# Fitting an antibody to a helical site on TnpV

This site on the TnpV protein posed a problem of mixed chemistry. Its helices displayed isoleucines and leucines among charged glutamates, with loop tyrosines nearby, so a binder had to cover greasy surface without stranding polar groups away from water. The structures here were computed, and every effect on binding came from calculation rather than experiment.

Target sequence: MEKYDENENLKKEYYDESNGLWYKLKGDYYYPMIAVPKQEKISLGKYGRARLNYIKQHKKYLYTELMMTGTLNQHLAEIDKTANQIVNEIVCEMARKENVPIHYDGKMNQLEWVGLMNNYKNCAKEIIYSESIYY

Starting antibody Fv: VH: QVQLQQSGSELVRPGASVKLSCKASGYNFTKGLMHWVKQRPGQGLEWIGTIIAIAGVTYYDEKFKNKATLTVDTSSSTAFMQLSSLTSEDSAVYFCTRLLRDKETGGPYFYWGQGTLVTVSA VL: QAVVTQESALTTSPGETVTLTCRSSTGAITYEHLVNWVQEKPDHFFTGLIGDMNNRAPGVPARFSGSLIGHKAALTITGAQTEDESVYFCALIEFPTFVFGGGTKLTVL

Structure prediction before any mutation:
């Protein structure tokens, strides 16, 4: 059931494949997110949203140019794609150097494996923020 | 202040290998990058490759994939470039360089090592 | 991969205003390229002049300015001086890499 997470709690958002709409939990009820087209705005990942917030505050020439030329979403999508790719490359190399499998294989404690992989991901994210997102 | 101190010039024979170093100070080397650039007379500047220090993840220009090997030693804040199977075409000045922001003026700006001359002579 | 093109050589005189340009084979240069300008002085002495299109690095004289003009990046020297005789490179930043232009030799006579 895509409405429930692994702890059987209701997700804050879920996608209904039967009608092609995202739903947001508000109180005890899910509401369709009709006013925000998923393909234009909701498809932005974490790095794209972080980039947007940064350039709005600190890179006004860039932000204005992207808005006036209609290329803002393209810029954010490219940043998000590159950031995800490089984060993955860093995580994979960190795991390889410590002989940690990149896919859980059952040989170590699952919680320990998740903890290691999350630590590698956080290190990689810090680099991506300082070397790309915050430029 | 950012400083990039490169190793001294090298005179080497064709077919040999050489390992150049670049010691960094004034920024967080471990959570940063280092770039390497080649300059020959009349060729301008050629990007060789980039290394992300913490994981040793590397990116190379296609022309240098089988020529250059980038490594780091994070404990000494030192980046290395090994050039293999040297030919006369490898005679050049090699730079380490780094893009960094300045707190007051923004940027980022390039900061350069002093360069290392490699001469390949029979 | 982008090919970044600059004038191969320009000549100016002391006190004149000169503009060097930088263009990309892949399309218009924009503010997202974080354009940098680098000066090479004799004996392979490189210094950063301009970052993020129009920011002057610390200690760079005010006569140097960077700008975006149409689809090109530009470095303008307002009131050129004889010591400005150098080779100037532009660079487009494409994290985690960058691409240099071929360099412009500026002669000040």
């Amino acid at each position: 059931m895509e409405k429930y997470d692994e702890n059987e709690n209701l997700k804050k958002e879920y996608y209904d494949e039967s009608n092609g709409l995202w739903y947001k939990l508000k109180g005890d009820y899910y509401y369709p997110m009709i006013a925000v087209p998923k393909q234009e705005k909701i498809s932005l990942g974490k790095y794209g949203r972080a980039r947007l917030n940064y350039i709005k505050q600190h890179k006004k020439y860039l932000y204005t140019e992207l808005m006036m030329t209609g290329t803002l979403n393209q810029h954010l999508a490219e940043i998000d794609k590159t950031a995800n790719q490089i984060v993955n490359e860093i995580v994979c190399e960190m795991a390889r150097k410590e002989n940690v499998p990149i896919h859980y294989d059952g040989k170590m404690n699952q919680l320990e494996w998740v903890g290691l992989m999350n630590n590698y991901k956080n290190c990689a994210k810090e680099i991506i923020y300082s070397e790309s997102i915050y430029y | 202040q950012v400083q990039l101190q490169q190793s001294g010039s090298e005179l080497v024979r064709p077919g040999a290998s050489v390992k150049l170093s670049c010691k960094a100070s004034g920024y967080n080397f471990t959570k940063g990058l280092m770039h390497w650039v080649k300059q020959r007379p009349g060729q301008g500047l050629e990007w060789i490759g980039t290394i992300i220090a913490i994981a040793g993840v590397t990116y190379y220009d296609e022309k240098f994939k089988n020529k250059a090997t980038l490594t780091v030693d994070t404990s000494s804040s030192t980046a290395f470039m090994q050039l293999s199977s040297l030919t006369s075409e490898d005679s050049a000045v090699y730079f380490c360089t780094r893009l960094l922001r300045d707190k007051e003026t923004g940027g980022p700006y390039f900061y350069w090592g002093q360069g290392t001359l490699v001469t390949v002579s029979a | 991969q982008a090919v970044v093109t600059q004038e191969s050589a320009l000549t100016t005189s002391p006190g004149e205003t000169v503009t060097l340009t930088c263009r990309s084979s892949t399309g218009a240069i924009t503010y997202e390229h974080l354009v940098n300008w680098v000066q090479e002085k004799p004996d392979h002495f490189f210094t950063g002049l301009i970052g993020d299109m129009n920011n002057r690095a610390p200690g760079v004289p005010a006569r140097f300015s960077g700008s975006l003009i149409g689809h090109k990046a530009a470095l303008t020297i307002t009131g050129a001086q004889t010591e400005d005789e150098s080779v100037y490179f532009c660079a487009l930043i494409e994290f985690p890499t960058f691409v240099f232009g071929g360099g412009t030799k500026l002669t000040v006579l």

Numbering runs sequentially along each chain rather than by an antibody scheme. Antibody residues are marked heavy or light, and all others belong to the target. Each variant was compared with the parent sequence, meaning the best design up to that point.

At the start, CDR-H2 lay across target I90 and I127, CDR-L3 covered I86 and I128, CDR-H3 reached Y134 and Y135, and CDR-L1 rested on the helix bearing E65.

## Heavy R101->K

Heavy R101, in CDR-H3, hydrogen-bonded to target Y54 and the backbone of Y134 while lying against Y134 and Y135. Per the model, binding after the swap to lysine moved upward relative to the starting design, and this variant became the parent sequence.

Lysine kept those hydrogen bonds and the contact with Y135, giving up only the packing against Y134. Its compact charged tip may have suited the space better than arginine's broad one, although the contacts alone did not explain the gain.

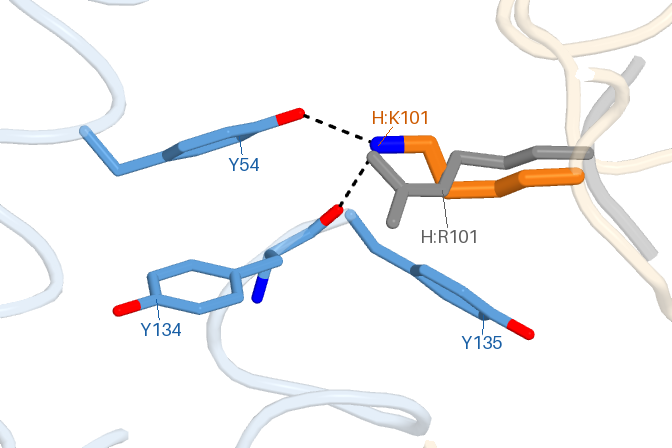
Heavy R101->K, with the old side chain in gray, the new one in orange, and target Y54, Y134 and Y135 in blue. Dashes in these pictures mark polar contacts in a single prediction; the discussion ignores those that don't recur across predictions.

## Light E32->A

In the parent sequence, light E32 of CDR-L1 touched target L62, L66 and H75 and hydrogen-bonded to the histidine. For the alanine variant, predicted binding improved, and the swap was carried forward.

Alanine only grazed L62, E65 and H75, while heavy Y59 gained a contact with I86. A carboxylate beside leucines and near the acidic E65 plausibly cost more in lost hydration and repulsion than its hydrogen bond repaid.

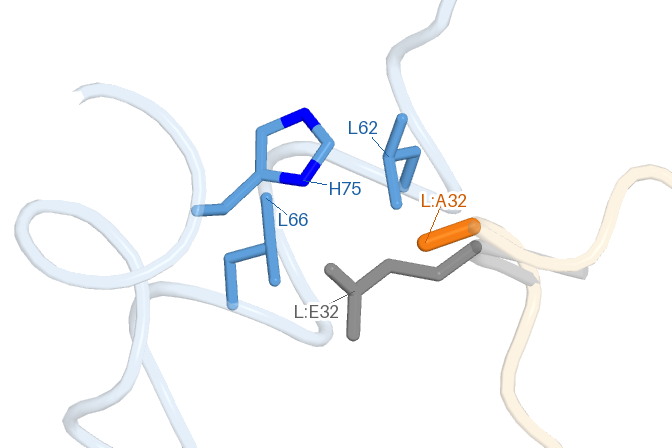
Light E32->A beside target L62, L66 and H75.

## Light F95->N

The ring of light F95, in CDR-L3, nestled against target I86, I128, E131 and S132. In this binder, swapping it for asparagine sharply reduced predicted binding, so the parent sequence stood.

The variant could not be placed reliably on the target, leaving no new contacts to read. A small polar amide was presumably a poor substitute for a ring that had covered exposed isoleucines.

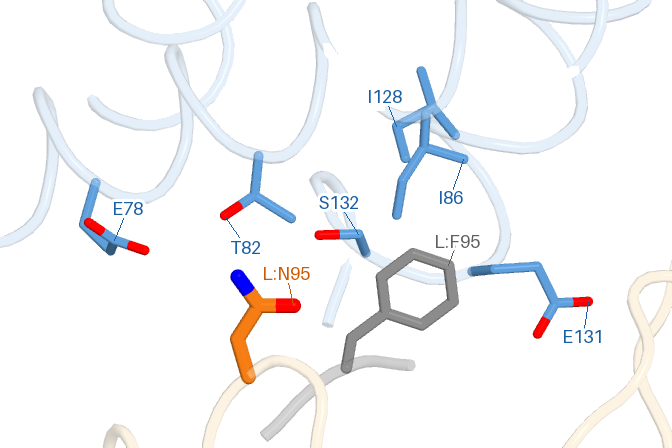
Light F95->N, overlaid on the parent's pose, among target residues including I86, I128, E131 and S132.

## Heavy L33->V / light F95->Y

This variant shortened heavy L33, which leaned on target E131 from CDR-H1, and added a hydroxyl to light F95 in its niche by I86 and I128. Modelled binding moved far below that of the parent sequence, and neither swap was kept.

Heavy V33 still met E131, and light Y95 retained I86 and E131 but lost I128 and S132. The antibody shifted, making new light-chain contacts with R51, E65 and E78 while CDR-H2 lost some of its packing against E89, I90 and E93. The hydroxyl may have been hard to bury, but the valine could also have been responsible.

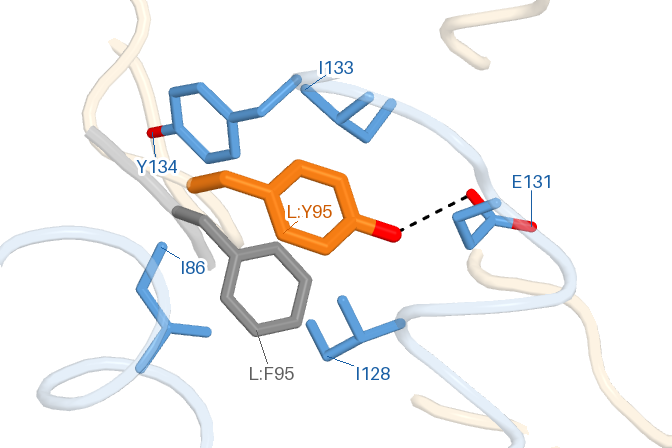
Light F95->Y, with the parent overlaid on the new pose, near target I86, I128, E131, I133 and Y134.

## Heavy G32->N / heavy I52->Y

Heavy G32 in CDR-H1 just brushed target E131, whereas heavy I52 in CDR-H2 sat against I90 and I127. For the variant with asparagine and tyrosine in their places, computed binding deteriorated greatly, and both swaps were dropped.

No dependable bound arrangement emerged. Both swaps added bulk, so crowding was a reasonable guess, though it could not be pinned on either one.

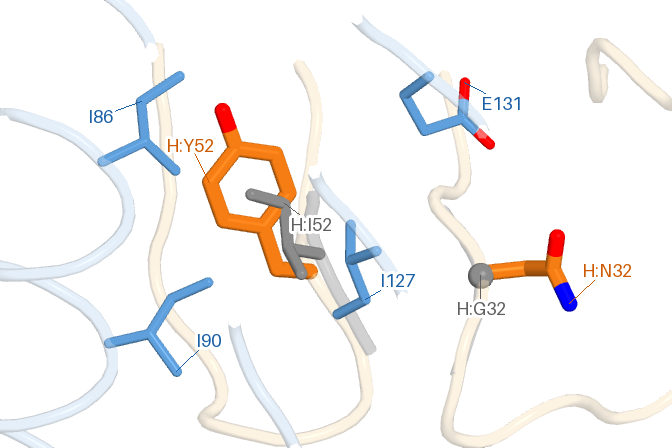
Heavy G32->N / heavy I52->Y with target I86, I90, I127 and E131.

## Heavy R98->K / heavy K101->Y

Within CDR-H3, heavy R98 formed a salt bridge with target E131, and heavy K101 engaged Y54, Y135 and the Y134 backbone. Together, the swaps to lysine and tyrosine reduced predicted binding severely, leaving the parent sequence in place.

Heavy K98 preserved the salt bridge, and heavy Y101 still reached Y134 and Y135, but the hydrogen bond to Y54 disappeared. The binding position also moved, and heavy L99 lost its backbone hydrogen bond to Y135. The loop's polar network seemed to depend on a precise geometry that either swap might have disturbed.

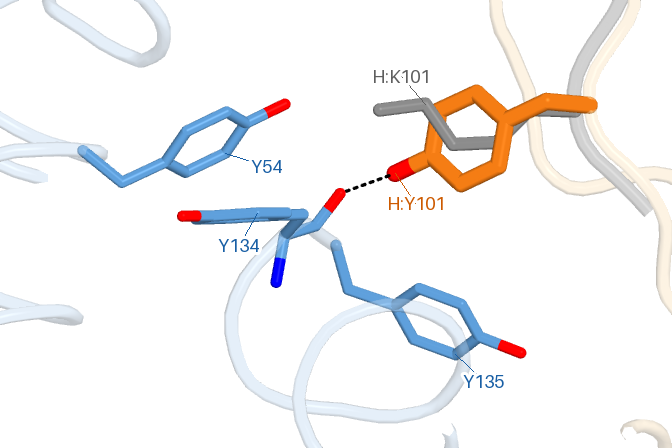
Heavy K101->Y next to target Y54, Y134 and Y135.

## Light F95->E

Here glutamate replaced the ring of light F95, which lay on target I86, I128, E131 and S132. Per the model, binding fell steeply relative to the parent sequence, and phenylalanine stayed.

The calculation gave no trustworthy structure for the complex. As with asparagine, hydrophobic cover was probably lost, and a negative charge near E131 may have added repulsion.

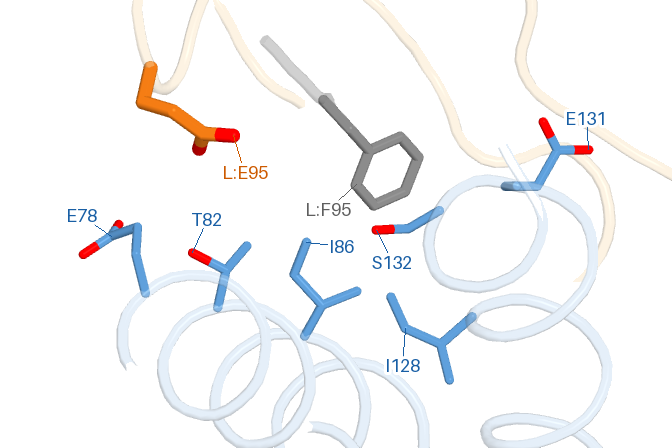
Light F95->E, overlaid on the parent's pose, with target E78, T82, I86, I128, E131 and S132.

## Heavy R98->Y

This swap exchanged heavy R98, the salt-bridge partner of target E131, for an uncharged aromatic residue. For the tyrosine variant, binding was predicted to deteriorate, and arginine was retained.

Tyrosine made only glancing contact with E131. Heavy Y59 also slipped off I86, and the backbone bond from heavy L99 to Y135 vanished. Losing the charge pair was the likeliest cause, with effects that apparently spread beyond the swapped residue.

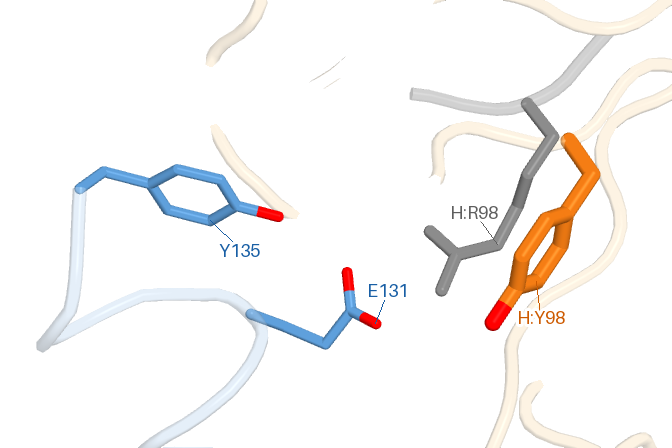
Heavy R98->Y facing target E131 and Y135.

## Heavy G32->I

Heavy G32, at the very edge of contact with target E131, was swapped for isoleucine. In this binder, the change reduced computed binding and was set aside.

Isoleucine found no lasting partner on the target, and heavy L99 again lost its backbone bond to Y135. Glycine fits tight spaces and backbone angles that other residues cannot, so it may have helped shape the loops. That reading also fitted the earlier variant containing heavy N32.

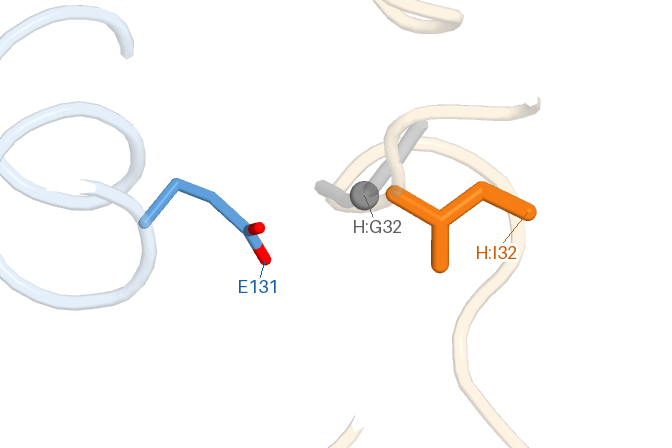
Heavy G32->I near target E131.

## Heavy L99->Y / light T30->S

Heavy L99 in CDR-H3 held target Y135 through a backbone hydrogen bond, and light T30 in CDR-L1 rested against E65. After the swaps to tyrosine and serine, modelled binding moved upward, and both entered the parent sequence.

Heavy Y99 lay against Y135 in place of the old backbone bond, and heavy K101 now made a backbone hydrogen bond to that same target residue. Light S30 hydrogen-bonded to E65. Aromatic packing and a hydroxyl paired with a carboxylate were both plausible benefits, but neither swap was tested alone.

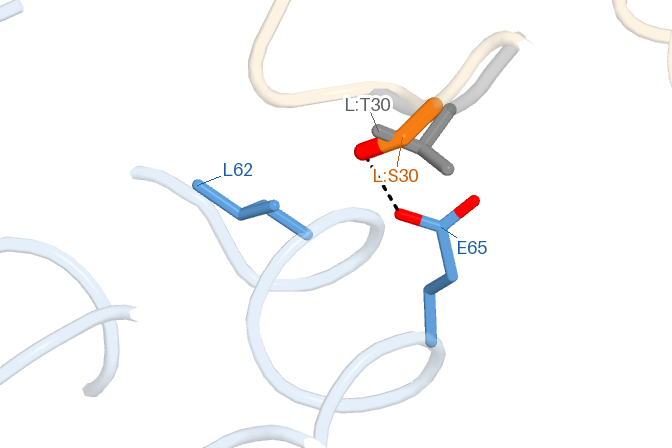
Light T30->S alongside target L62 and E65.

## Heavy Y59->F

Heavy Y59 in CDR-H2 touched target I86 and hydrogen-bonded to E89. For the phenylalanine variant, predicted binding persisted essentially unchanged, and the parent sequence kept tyrosine.

The ring still met I86, but the bond to E89 was gone. That bond may have been worth little because water could satisfy the glutamate about as well.

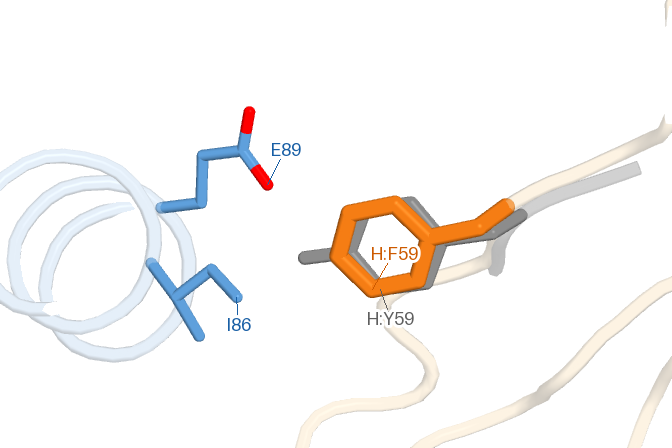
Heavy Y59->F with target I86 and E89.

## Light Y31->W

Light Y31 in CDR-L1 spread over target Y61, L62 and E65 and made a backbone hydrogen bond to E65. Swapping in tryptophan did not appreciably alter computed binding, so it was not adopted.

Tryptophan reproduced the same contacts. This patch appeared to accept either aromatic face, with the larger ring finding nothing more to hold.

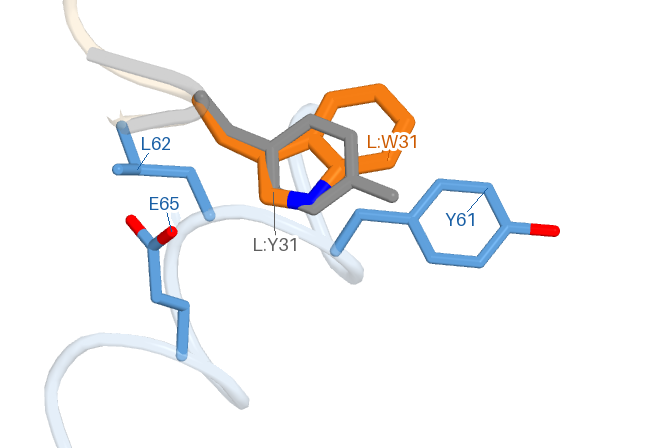
Light Y31->W against target Y61, L62 and E65.

## Heavy K101->W

Heavy K101 lay along target Y135, with hydrogen bonds linking it to Y54, Y134 and Y135. Per the model, binding after the swap to tryptophan dropped far below that of the parent sequence, and lysine remained.

Tryptophan lost those bonds and merely skimmed Y135, while light S30 lost its bond to E65. A rigid, bulky ring probably could not reach the acceptors available to a slender lysine.

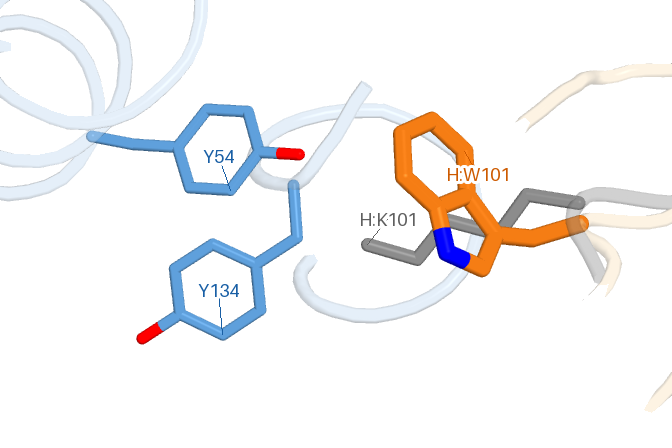
Heavy K101->W, with the parent overlaid on the new pose, beside target Y54 and Y134.

## Heavy K31->W

Heavy K31 in CDR-H1 rested on target E126 and formed a salt bridge with it. For the tryptophan variant, binding was expected to stay about level, and the parent sequence was unchanged.

Tryptophan gave up the charge pair but touched both C123 and E126, while heavy A55 lost contact with E93. The added packing may have offset these losses, or the salt bridge may have contributed little to begin with.

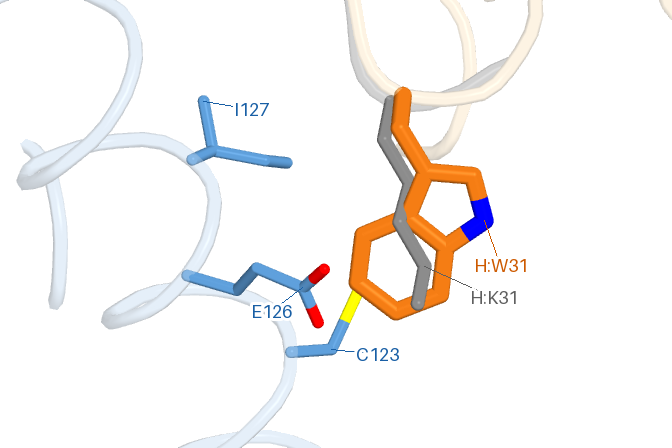
Heavy K31->W near target C123, E126 and I127.

## Light M53->T

Light M53 in CDR-L2 had no consistent contact with the target. In this binder, swapping it for threonine left predicted binding about the same, and methionine was kept.

Threonine was likewise out of contact, which probably explained the indifference. Belonging to a CDR did not make a residue part of the interface.

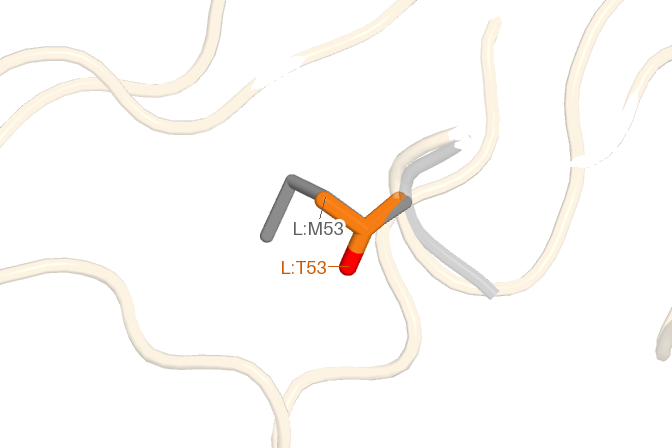
Light M53->T, with no target residue close enough to be drawn.

## Heavy K101->I

This swap put a branched hydrocarbon in place of heavy K101, the hydrogen-bonding partner of target Y54, Y134 and Y135. Modelled binding moved sharply downward from the parent sequence, and the swap was discarded.

Isoleucine pressed against Y54 and Y135 and made a backbone hydrogen bond to S132, but lysine's bonds were gone. The antibody settled differently, gaining contacts with H58, E131 and I133, while heavy V57 left E89 and heavy Y99 and heavy P108 left Y135. Hydrophobic contact apparently could not replace the polar network.

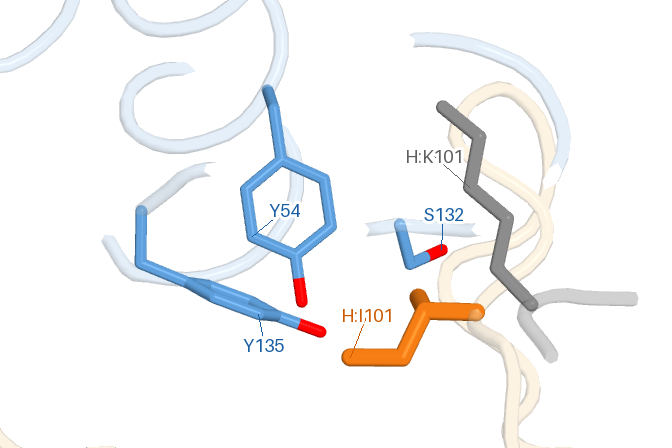
Heavy K101->I, with the parent overlaid on the new pose, near target Y54, S132 and Y135.

## Heavy L99->Y / heavy R101->K / light T30->S / light E32->A

The best design overall carried these four swaps. It was predicted to bind far better than the starting antibody, and its interface was modelled with confidence.

Final sequence: VH: QVQLQQSGSELVRPGASVKLSCKASGYNFTKGLMHWVKQRPGQGLEWIGTIIAIAGVTYYDEKFKNKATLTVDTSSSTAFMQLSSLTSEDSAVYFCTRYLKDKETGGPYFYWGQGTLVTVSA VL: QAVVTQESALTTSPGETVTLTCRSSTGAISYAHLVNWVQEKPDHFFTGLIGDMNNRAPGVPARFSGSLIGHKAALTITGAQTEDESVYFCALIEFPTFVFGGGTKLTVL

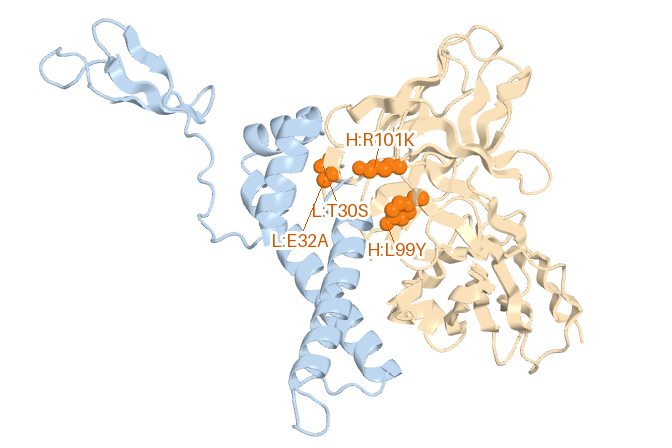
The whole final complex, with the target in pale blue, the antibody in pale orange, and the side chains that differ from the start as orange spheres.

## What this target wanted from a binder

The predictions favored phenylalanine at light 95 over target I86 and I128, arginine at heavy 98 opposite E131, and a slender, positively charged hydrogen-bond donor at heavy 101. Lysine served there better than arginine, and every variant with an aromatic or branched replacement lost the hydrogen bond to Y54. CDR-H2 supplied further hydrophobic cover around I90 and I127, though heavy I52 was never tested alone.

Near target L62 and E65, the predictions preferred a small, uncharged alanine to glutamate at light 32. Serine at light 30 and tyrosine at heavy 99 were favored as a pair. Heavy 59 and light 31 each accepted another aromatic residue, while heavy 31 tolerated tryptophan and light 53 threonine.

The changes to avoid, by these predictions, were polar or charged side chains at light 95, loss of the positive charge at heavy 98 or heavy 101, and added bulk at heavy G32.